# Changing a nanobody against an NADPH-dependent FMN reductase-like protein

A glutamate on a target helix lay at the centre of this site, its negative charge set beside a pair of leucines and a lysine. The target was an NADPH-dependent FMN reductase-like domain-containing protein, and the binder was a nanobody. Every structure and binding outcome described here came from computation, not experiment.

Target sequence: MITIISSTNRKNSFTKKLANTYNLLCKEFNMQSQIFDLQYLPQDFIFSCSYGRSTKEFDELLNKYFLKAEKYIFIIPEYNGTIPGILKALIDCADYKSFKSKKVSIVGVSSGRAGNIRGVDHLTSIFHHLGSEVFNINPKLSNINLSYKENELIDDKYLELIKNHLNQFNEY

Starting nanobody: QVQLVESGGGLVQPGGRLRLSCAASGFTSPPAIWQWYRQSPGTERELVAAIYVALGEIDYGDSVKGRFTISRDNAKTTVYLEMNSLKPEDTATYYCSAFRDGRLYWGRGTQVTVSS

This is the structural model for those sequences.
């Protein structure tokens, strides 16, 4: 099972569109996959974790999308030069077992030219601290808004990059 | 040239049933994923049902689970959506979709109207 994380809580994001493309390609390649959309998080989850025990709803999400999964693909938009704050909050609230010894790949996305390269590097360092195995291929997809027409990836170079990324990561 | 052509839409009373069909042509390789989507005015398209050929799995949207059934013919050129216990909320344009080799293909859609 590969969990693909759409690492934003914003509606209609290119991050989610890319997560859907990854998920469809996984299904085509006979790979079990699911999407964890950060919109699924309870709106108060940070405060619940900070002032008491996590809620049953939050623990059930972690169990389904992280603990029962073998591999993760984090698709991360560029927020203020790095990862979204909600993603860091999720990582801080999650049980350490959600990440230790898990195989991870990171996909940076941006509407600018850098493909969130700093966000990918920052998240790599975070996962190394948590004991994750970060894959050596972590794509940085720039100008992502130009690569989609509605919900369809129209950029053939990015399509081929994603297919190659998935095939190699599946073997990892 | 790939084409997906939907048929079987129409006007039906609540509690009624319809069968939608989607005929596919022009594919060099058979679709890897068959899907039905629907869209009401002012909303986003939502997944209704999917067949994942390689996995041998079928998935349904929560709002239609237990009422709708996706299937395909033995020739693998037509996909169906059996719609039972129809509700006014099911009123939408229904689109057939197919996915192969990173390409997502769409039909023109067929209108389903559930009205008392």
């Amino acid at each position: 099972m590969i969990t693909i994380i759409s690492s934003t809580n914003r509606k209609n994001s290119f991050t989610k569109k890319l997560a859907n493309t990854y998920n469809l390609l996984c299904k085509e390649f006979n790979m079990q996959s699911q999407i964890f959309d950060l919109q699924y998080l309870p709106q108060d989850f940070i405060f619940s974790c900070s002032y008491g025990r996590s809620t049953k709803e939050f623990d059930e999400l972690l169990n389904k999308y992280f603990l029962k999964a073998e591999k993760y693909i984090f698709i991360i938009p560029e927020y203020n030069g790095t990862i979204p704050g909600i993603l860091k909050a999720l990582i801080d609230c999650a049980d350490y077992k959600s990440f230790k010894s898990k195989k991870v790949s990171i996909v940076g996305v941006s509407s600018g030219r850098a493909g969130n390269i700093r966000g990918v590097d920052h998240l790599t360092s975070i996962f190394h601290h948590l004991g994750s195995e970060v894959f050596n291929i972590n794509p940085k997809l720039s100008n992502i808004n130009l690569s989609y027409k509605e919900n369809e990836l129209i950029d053939d170079k990015y399509l081929e990059l994603i297919k190659n990324h998935l095939n190699q990561f599946n073997e990892y | 040239q790939v084409q997906l052509v939907e048929s079987g839409g129409g006007l039906v009373q609540p509690g009624g049933r319809l069968r939608l069909s989607c005929a596919a042509s022009g594919f060099t390789s058979p679709p890897a994923i068959w899907q039905w989507y629907r869209q009401s005015p002012g909303t986003e398209r939502e997944l209704v049902a999917a067949i994942y050929v390689a996995l041998g799995e079928i998935d349904y949207g929560d709002s239609v689970k237990g009422r709708f059934t996706i299937s395909r013919d033995n020739a693998k050129t037509t996909v169906y959506l059996e719609m039972n216990s129809l509700k006014p909320e099911d009123t939408a344009t229904y689109y057939c979709s197919a996915f192969r080799d990173g390409r997502l293909y769409w039909g023109r859609g067929t209108q389903v109207t559930v009205s008392s």

Numbering is sequential along each chain and follows no antibody scheme. At the start, the target glutamate, E28, met the binder's A32, F99, R100 and D101. Binder F99 also lay against target L24 and L25, while CDR2 covered target K27, N30 and Q32.

## Mutant 1: P30 to S, V53 to I, F99 to L

Changing P to S at position 30, V to I at 53 and F to L at 99 made little difference to predicted complex formation. The first two positions had no steady target contact. In CDR3, the smaller L99 kept target L24 and E28 but no longer reached L25. Binder R100 lost its salt bridge to target E28, while binder E44 and D101 gained hydrogen bonds, perhaps in compensation. The starting design was retained.

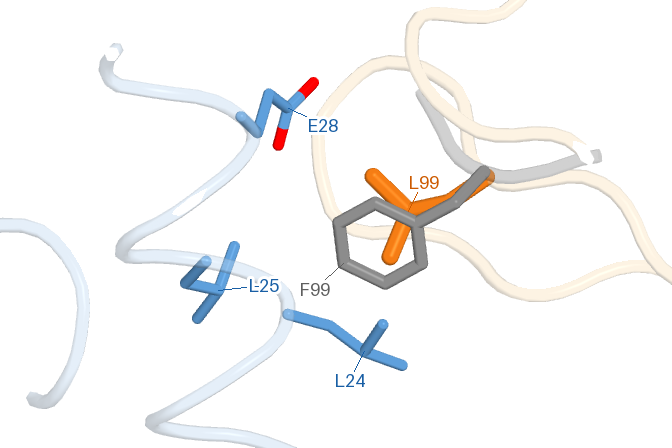
F to L at position 99 beside target L24, L25 and E28, with the old side chain gray, the new one orange and target residues blue. In every panel, a dashed line is a polar contact in that particular model; only those that persist from model to model count as bonds in the text.

## Mutant 2: Y52 to L, L55 to Y, R103 to P

With Y to L at position 52, L to Y at 55 and R to P at 103, the binder was predicted to grip far worse than the starting design. Binder Y52 and L55 had both rested on target K27, and R103 had grazed target L153. No reliable complex emerged, so the cause was unresolved, and the changes were dropped.

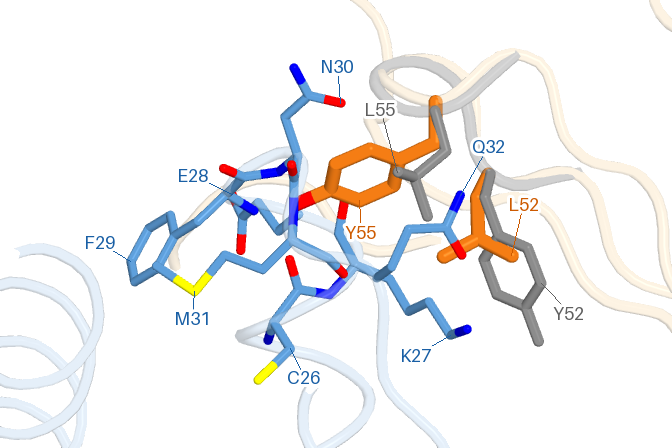
L to Y at position 55 and Y to L at 52, overlaid on the earlier pose near target K27, N30 and Q32.

## Mutant 3: S29 to L, V53 to I, F99 to L

The binder carrying S to L at position 29, V to I at 53 and F to L at 99 outperformed the starting design in predicted binding. Its L99 again gave up target L25, but D101 and G102 gained backbone hydrogen bonds to target K163 and E28, respectively. This mutant differed from the first only at positions 29 and 30, neither in steady contact, so direct contacts there did not explain its advantage. It became the best design so far.

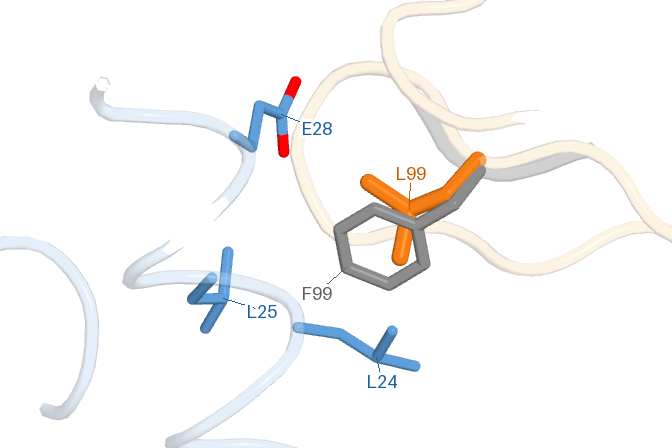
F to L at position 99 beside target L24, L25 and E28.

## Mutant 4: A54 to S, G102 to F

With A to S at position 54 and G to F at 102, the binder was expected to bind far less avidly than mutant 3. Binder A54 had touched target N30, and the G102 backbone had bonded to target E28. A phenyl ring may have crowded CDR3, but no dependable pose was available to check this. Neither change was kept.

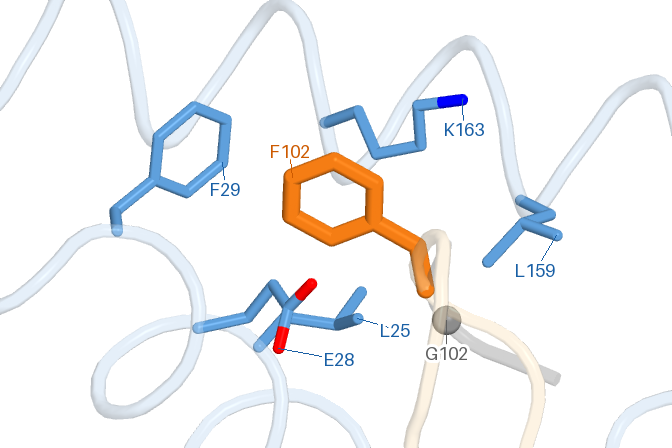
G to F at position 102 near target L25, E28, L159 and K163.

## Mutant 5: R103 to V, L104 to H

Changing R to V at position 103 and L to H at 104 brought a large predicted loss in complex formation. In mutant 3, binder R103 had formed a salt bridge with target D156 and leaned on L159, while binder L104 covered target L24. Valine cannot pair with a carboxylate, and histidine is more polar than leucine, so either could have hurt. The binder could not be placed with confidence, and mutant 3 stood.

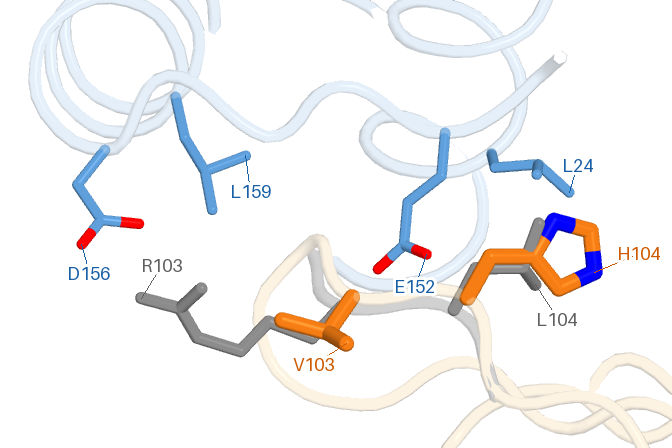
R to V at position 103 and L to H at 104, overlaid on the earlier pose near target L24, D156 and L159.

## Mutant 6: P30 to S, L104 to M

With P to S at position 30 and L to M at 104, the binder was predicted to grip better than mutant 3. Position 30 still made no steady contact. Binder M104 only brushed target L24 and E152, where leucine had sat against L24, and binder I33 lost target K27. These contacts did not explain the gain. Both changes were carried forward.

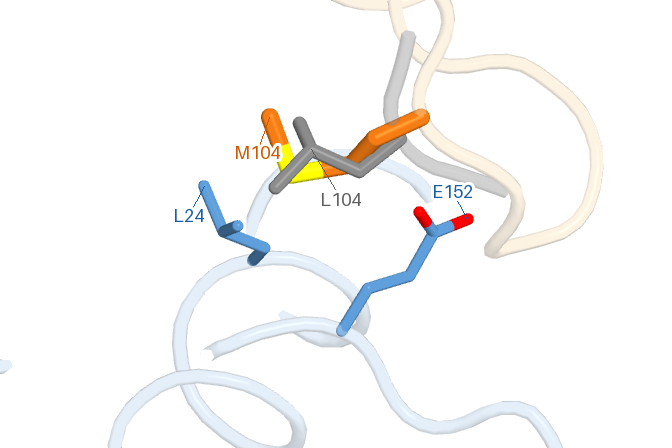
L to M at position 104 beside target L24 and E152.

## Mutant 7: L55 to V, D101 to K

The binder carrying L to V at position 55 and D to K at 101 fell far below mutant 6 in predicted binding. Lysine preserved the backbone hydrogen bonds and removed a negative charge near target E28, which looked helpful. However, the shorter V55 no longer reached target Q32, and binder E57 traded its hydrogen bond there for a salt bridge with target K27. Releasing Q32 may have been costly, as may placing lysine near target K163. Both changes were discarded.

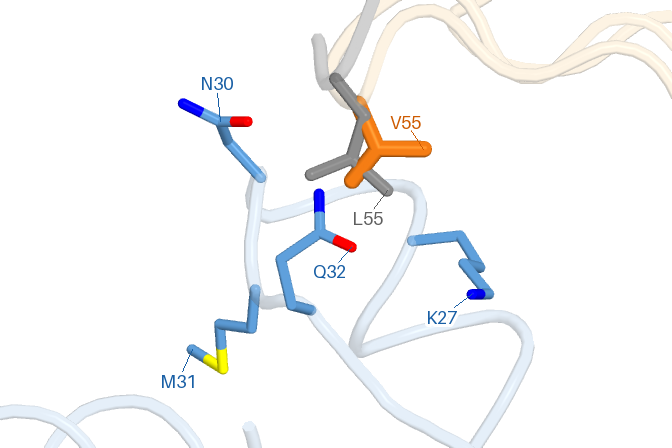
L to V at position 55 beside target K27, N30, M31 and Q32.

## Mutant 8: Q35 to L, L99 to W

With Q to L at position 35 and L to W at 99, the binder was expected to bind more avidly than mutant 6. Binder W99 spanned target L24, L25 and E28 and hydrogen-bonded to E28. An indole plausibly suited this patch, offering a broad face to the leucines and an NH to the glutamate. Binder D101 exchanged its backbone bond to target K163 for a salt bridge, and binder G102 lost its bond to target E28. Position 35 lost a faint contact with target L24, but its contribution was not isolated. This became the best design so far.

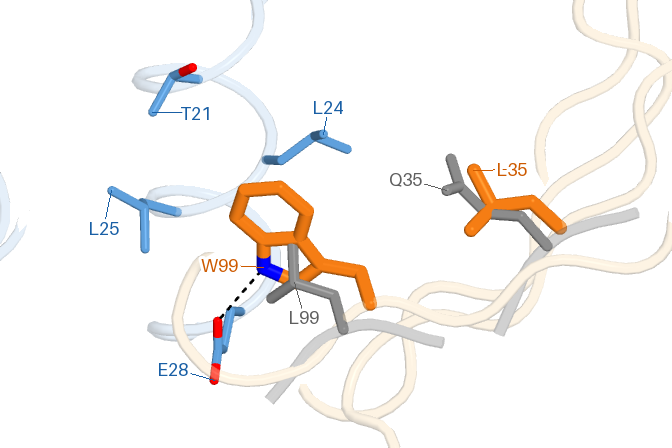
L to W at position 99 and Q to L at 35 near target T21, L24, L25 and E28.

## Mutant 9: Y52 to E, L55 to I

Changing Y to E at position 52 and L to I at 55 caused a large computed loss in binding relative to mutant 8. Despite its opposite charge, E52 only skimmed target K27, where tyrosine had packed. Binder L55 had spanned target K27, N30, M31 and Q32, whereas I55 held only N30. The binder's R100 salt bridge also disappeared. Poorer CDR2 fit was a likely cause, and neither change was kept.

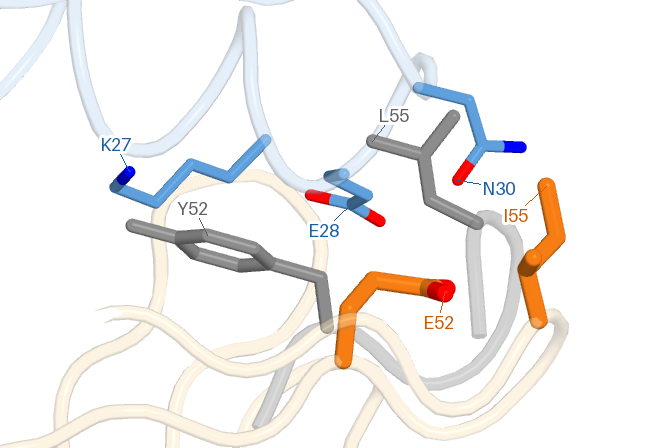
L to I at position 55 and Y to E at 52 near target K27, E28 and N30, with the old binder overlaid on the new pose.

## Mutant 10: W99 to T, G102 to N, R103 to Y

With W to T at position 99, G to N at 102 and R to Y at 103, the modelled grip was far worse than that of mutant 8, which was retained. The changes removed the indole, enlarged a glycine close to the target, and took away the arginine that had paired with target E152 and D156. Without a trustworthy pose, these effects could not be separated.

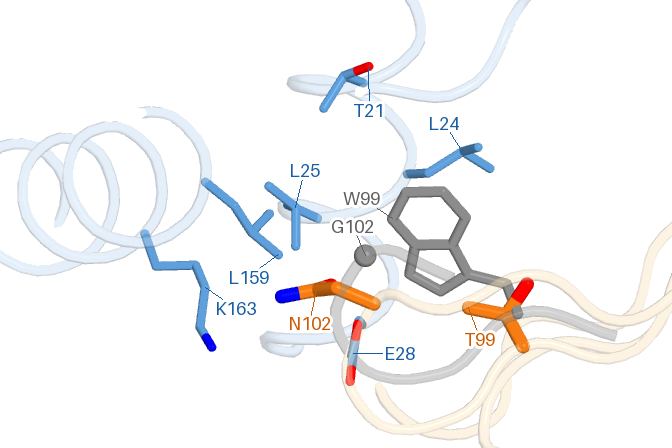
G to N at position 102 and W to T at 99, overlaid on the earlier pose near target L24, L25, E28 and L159.

## Mutant 11: I33 to Y, Y52 to R

The binder carrying I to Y at position 33 and Y to R at 52 greatly underperformed mutant 8 in predicted binding. Binder I33 in CDR1 had rested on target L24, and binder Y52 on target K27. Extra bulk at 33 or repulsion between arginine and lysine might have been responsible, though no convincing complex was found. The changes were dropped.

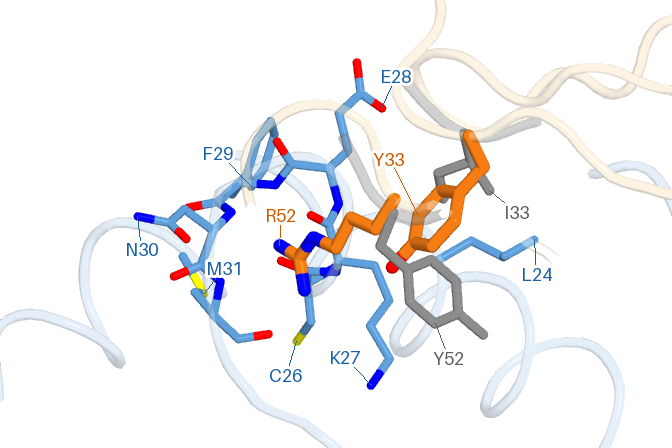
I to Y at position 33 and Y to R at 52, overlaid on the earlier pose near target L24, K27 and E28.

## Mutant 12: I33 to L, Y52 to E, W99 to Q

With I to L at position 33, Y to E at 52 and W to Q at 99, the binder was expected to bind far less avidly, so mutant 8 remained in place. The original residues had together covered target L24, L25, K27 and E28. Replacing two rings with flexible polar chains probably removed useful packing, but the new pose was uncertain.

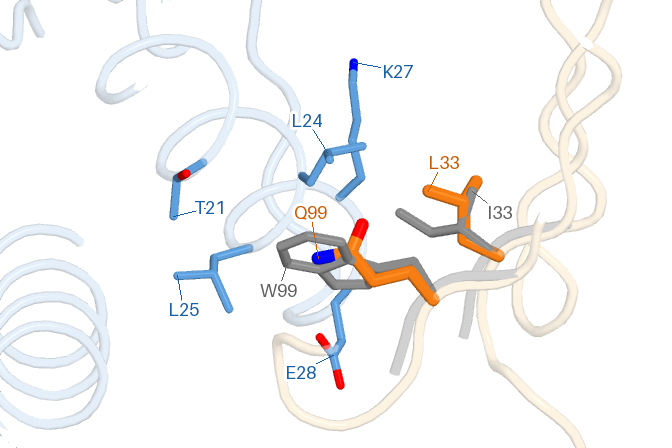
W to Q at position 99 and I to L at 33, overlaid on the earlier pose near target L24, L25, K27 and E28.

## Mutant 13: L55 to F, R103 to Q

Changing L to F at position 55 and R to Q at 103 produced a large predicted loss against mutant 8. Although larger than leucine, F55 retained only target N30. Neutral Q103 merely grazed target E152, giving up the salt bridges and a hydrogen bond to the target's L153 backbone. New contacts with target N12 and T21 apparently did not compensate, and the mutant was set aside.

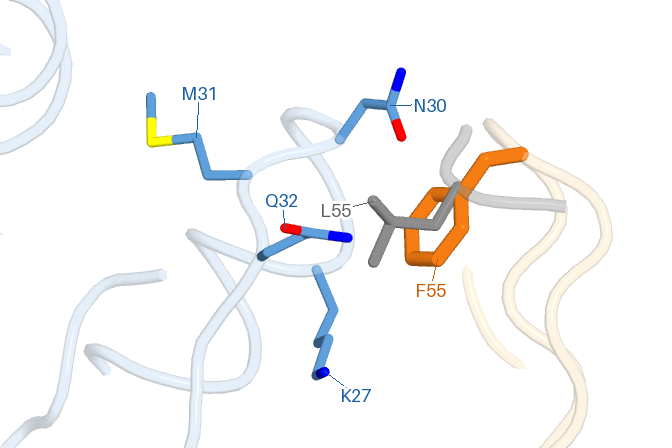
L to F at position 55 beside target K27, N30, M31 and Q32.

## Mutant 14: I33 to L, Y52 to V, G102 to P

With I to L at position 33, Y to V at 52 and G to P at 102, the binder was predicted to grip far worse than mutant 8. Valine offered target K27 less surface than tyrosine, and proline may have distorted CDR3 near target L159. No reliable pose supported either inference, and the changes were discarded.

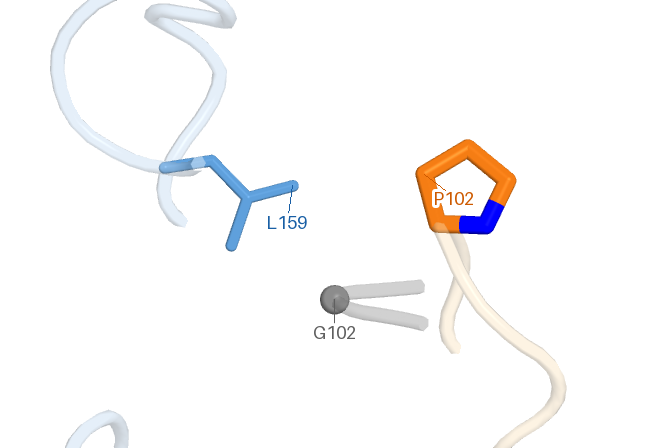
G to P at position 102, overlaid on the earlier pose near target L159.

## Mutant 15: Y52 to A, L55 to F

The binder carrying Y to A at position 52 and L to F at 55 fell far short of mutant 8 in predicted binding. Its A52 scarcely reached target K27, and F55 again held only target N30. Binder D59 gained a salt bridge to target K27, but target E28 lost its packing with binder W99 and its salt bridge with R100. Altering CDR2 thus seemed to unsettle CDR3 too. Neither change was kept.

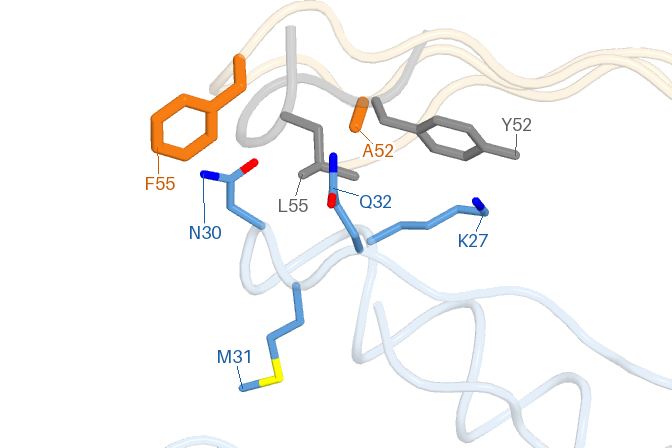
L to F at position 55 and Y to A at 52 near target K27, N30, M31 and Q32.

## The resulting design

Mutant 8 was the best overall, with far better predicted binding than the start. It carried S to L at position 29, P to S at 30, Q to L at 35, V to I at 53, F to W at 99 and L to M at 104.

Final nanobody: QVQLVESGGGLVQPGGRLRLSCAASGFTLSPAIWLWYRQSPGTERELVAAIYIALGEIDYGDSVKGRFTISRDNAKTTVYLEMNSLKPEDTATYYCSAWRDGRMYWGRGTQVTVSS

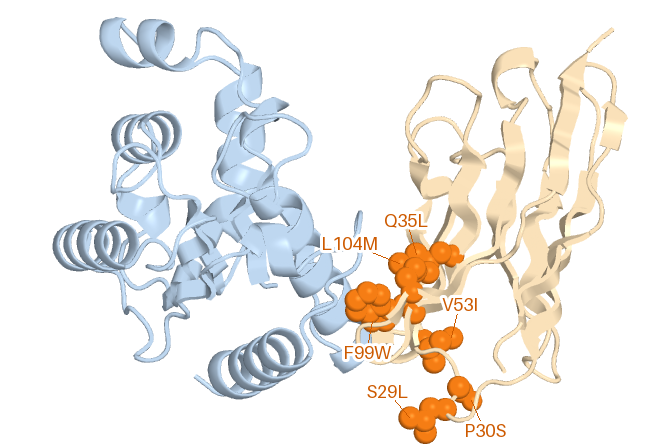
The final complex, with the target pale blue, the binder pale orange and side chains that differ from the start as orange spheres.

## What this target wants from a binder

The predictions favored a sizeable hydrophobic residue at binder position 99, against target L24, L25 and E28. Phenylalanine and leucine were tolerated, and the best design used tryptophan, which added a hydrogen bond. Binder A32 and I33 extended this packing. Around it lay complementary charges: binder R100 with target E28, binder D101 with target K163, and binder R103 with target E152 and D156. In CDR2, the predictions favored tyrosine at 52 against target K27 and leucine at 55 along the target's N30 to Q32 loop, supported by binder A54 and E57.

They disfavored every mutant that replaced binder I33, Y52, L55, G102 or R103, or put a smaller polar residue at 99. Those changes always came in combination, so no individual penalty was established, but together they argued for preserving CDR2 shape, glycine at 102 and positive charge at 103.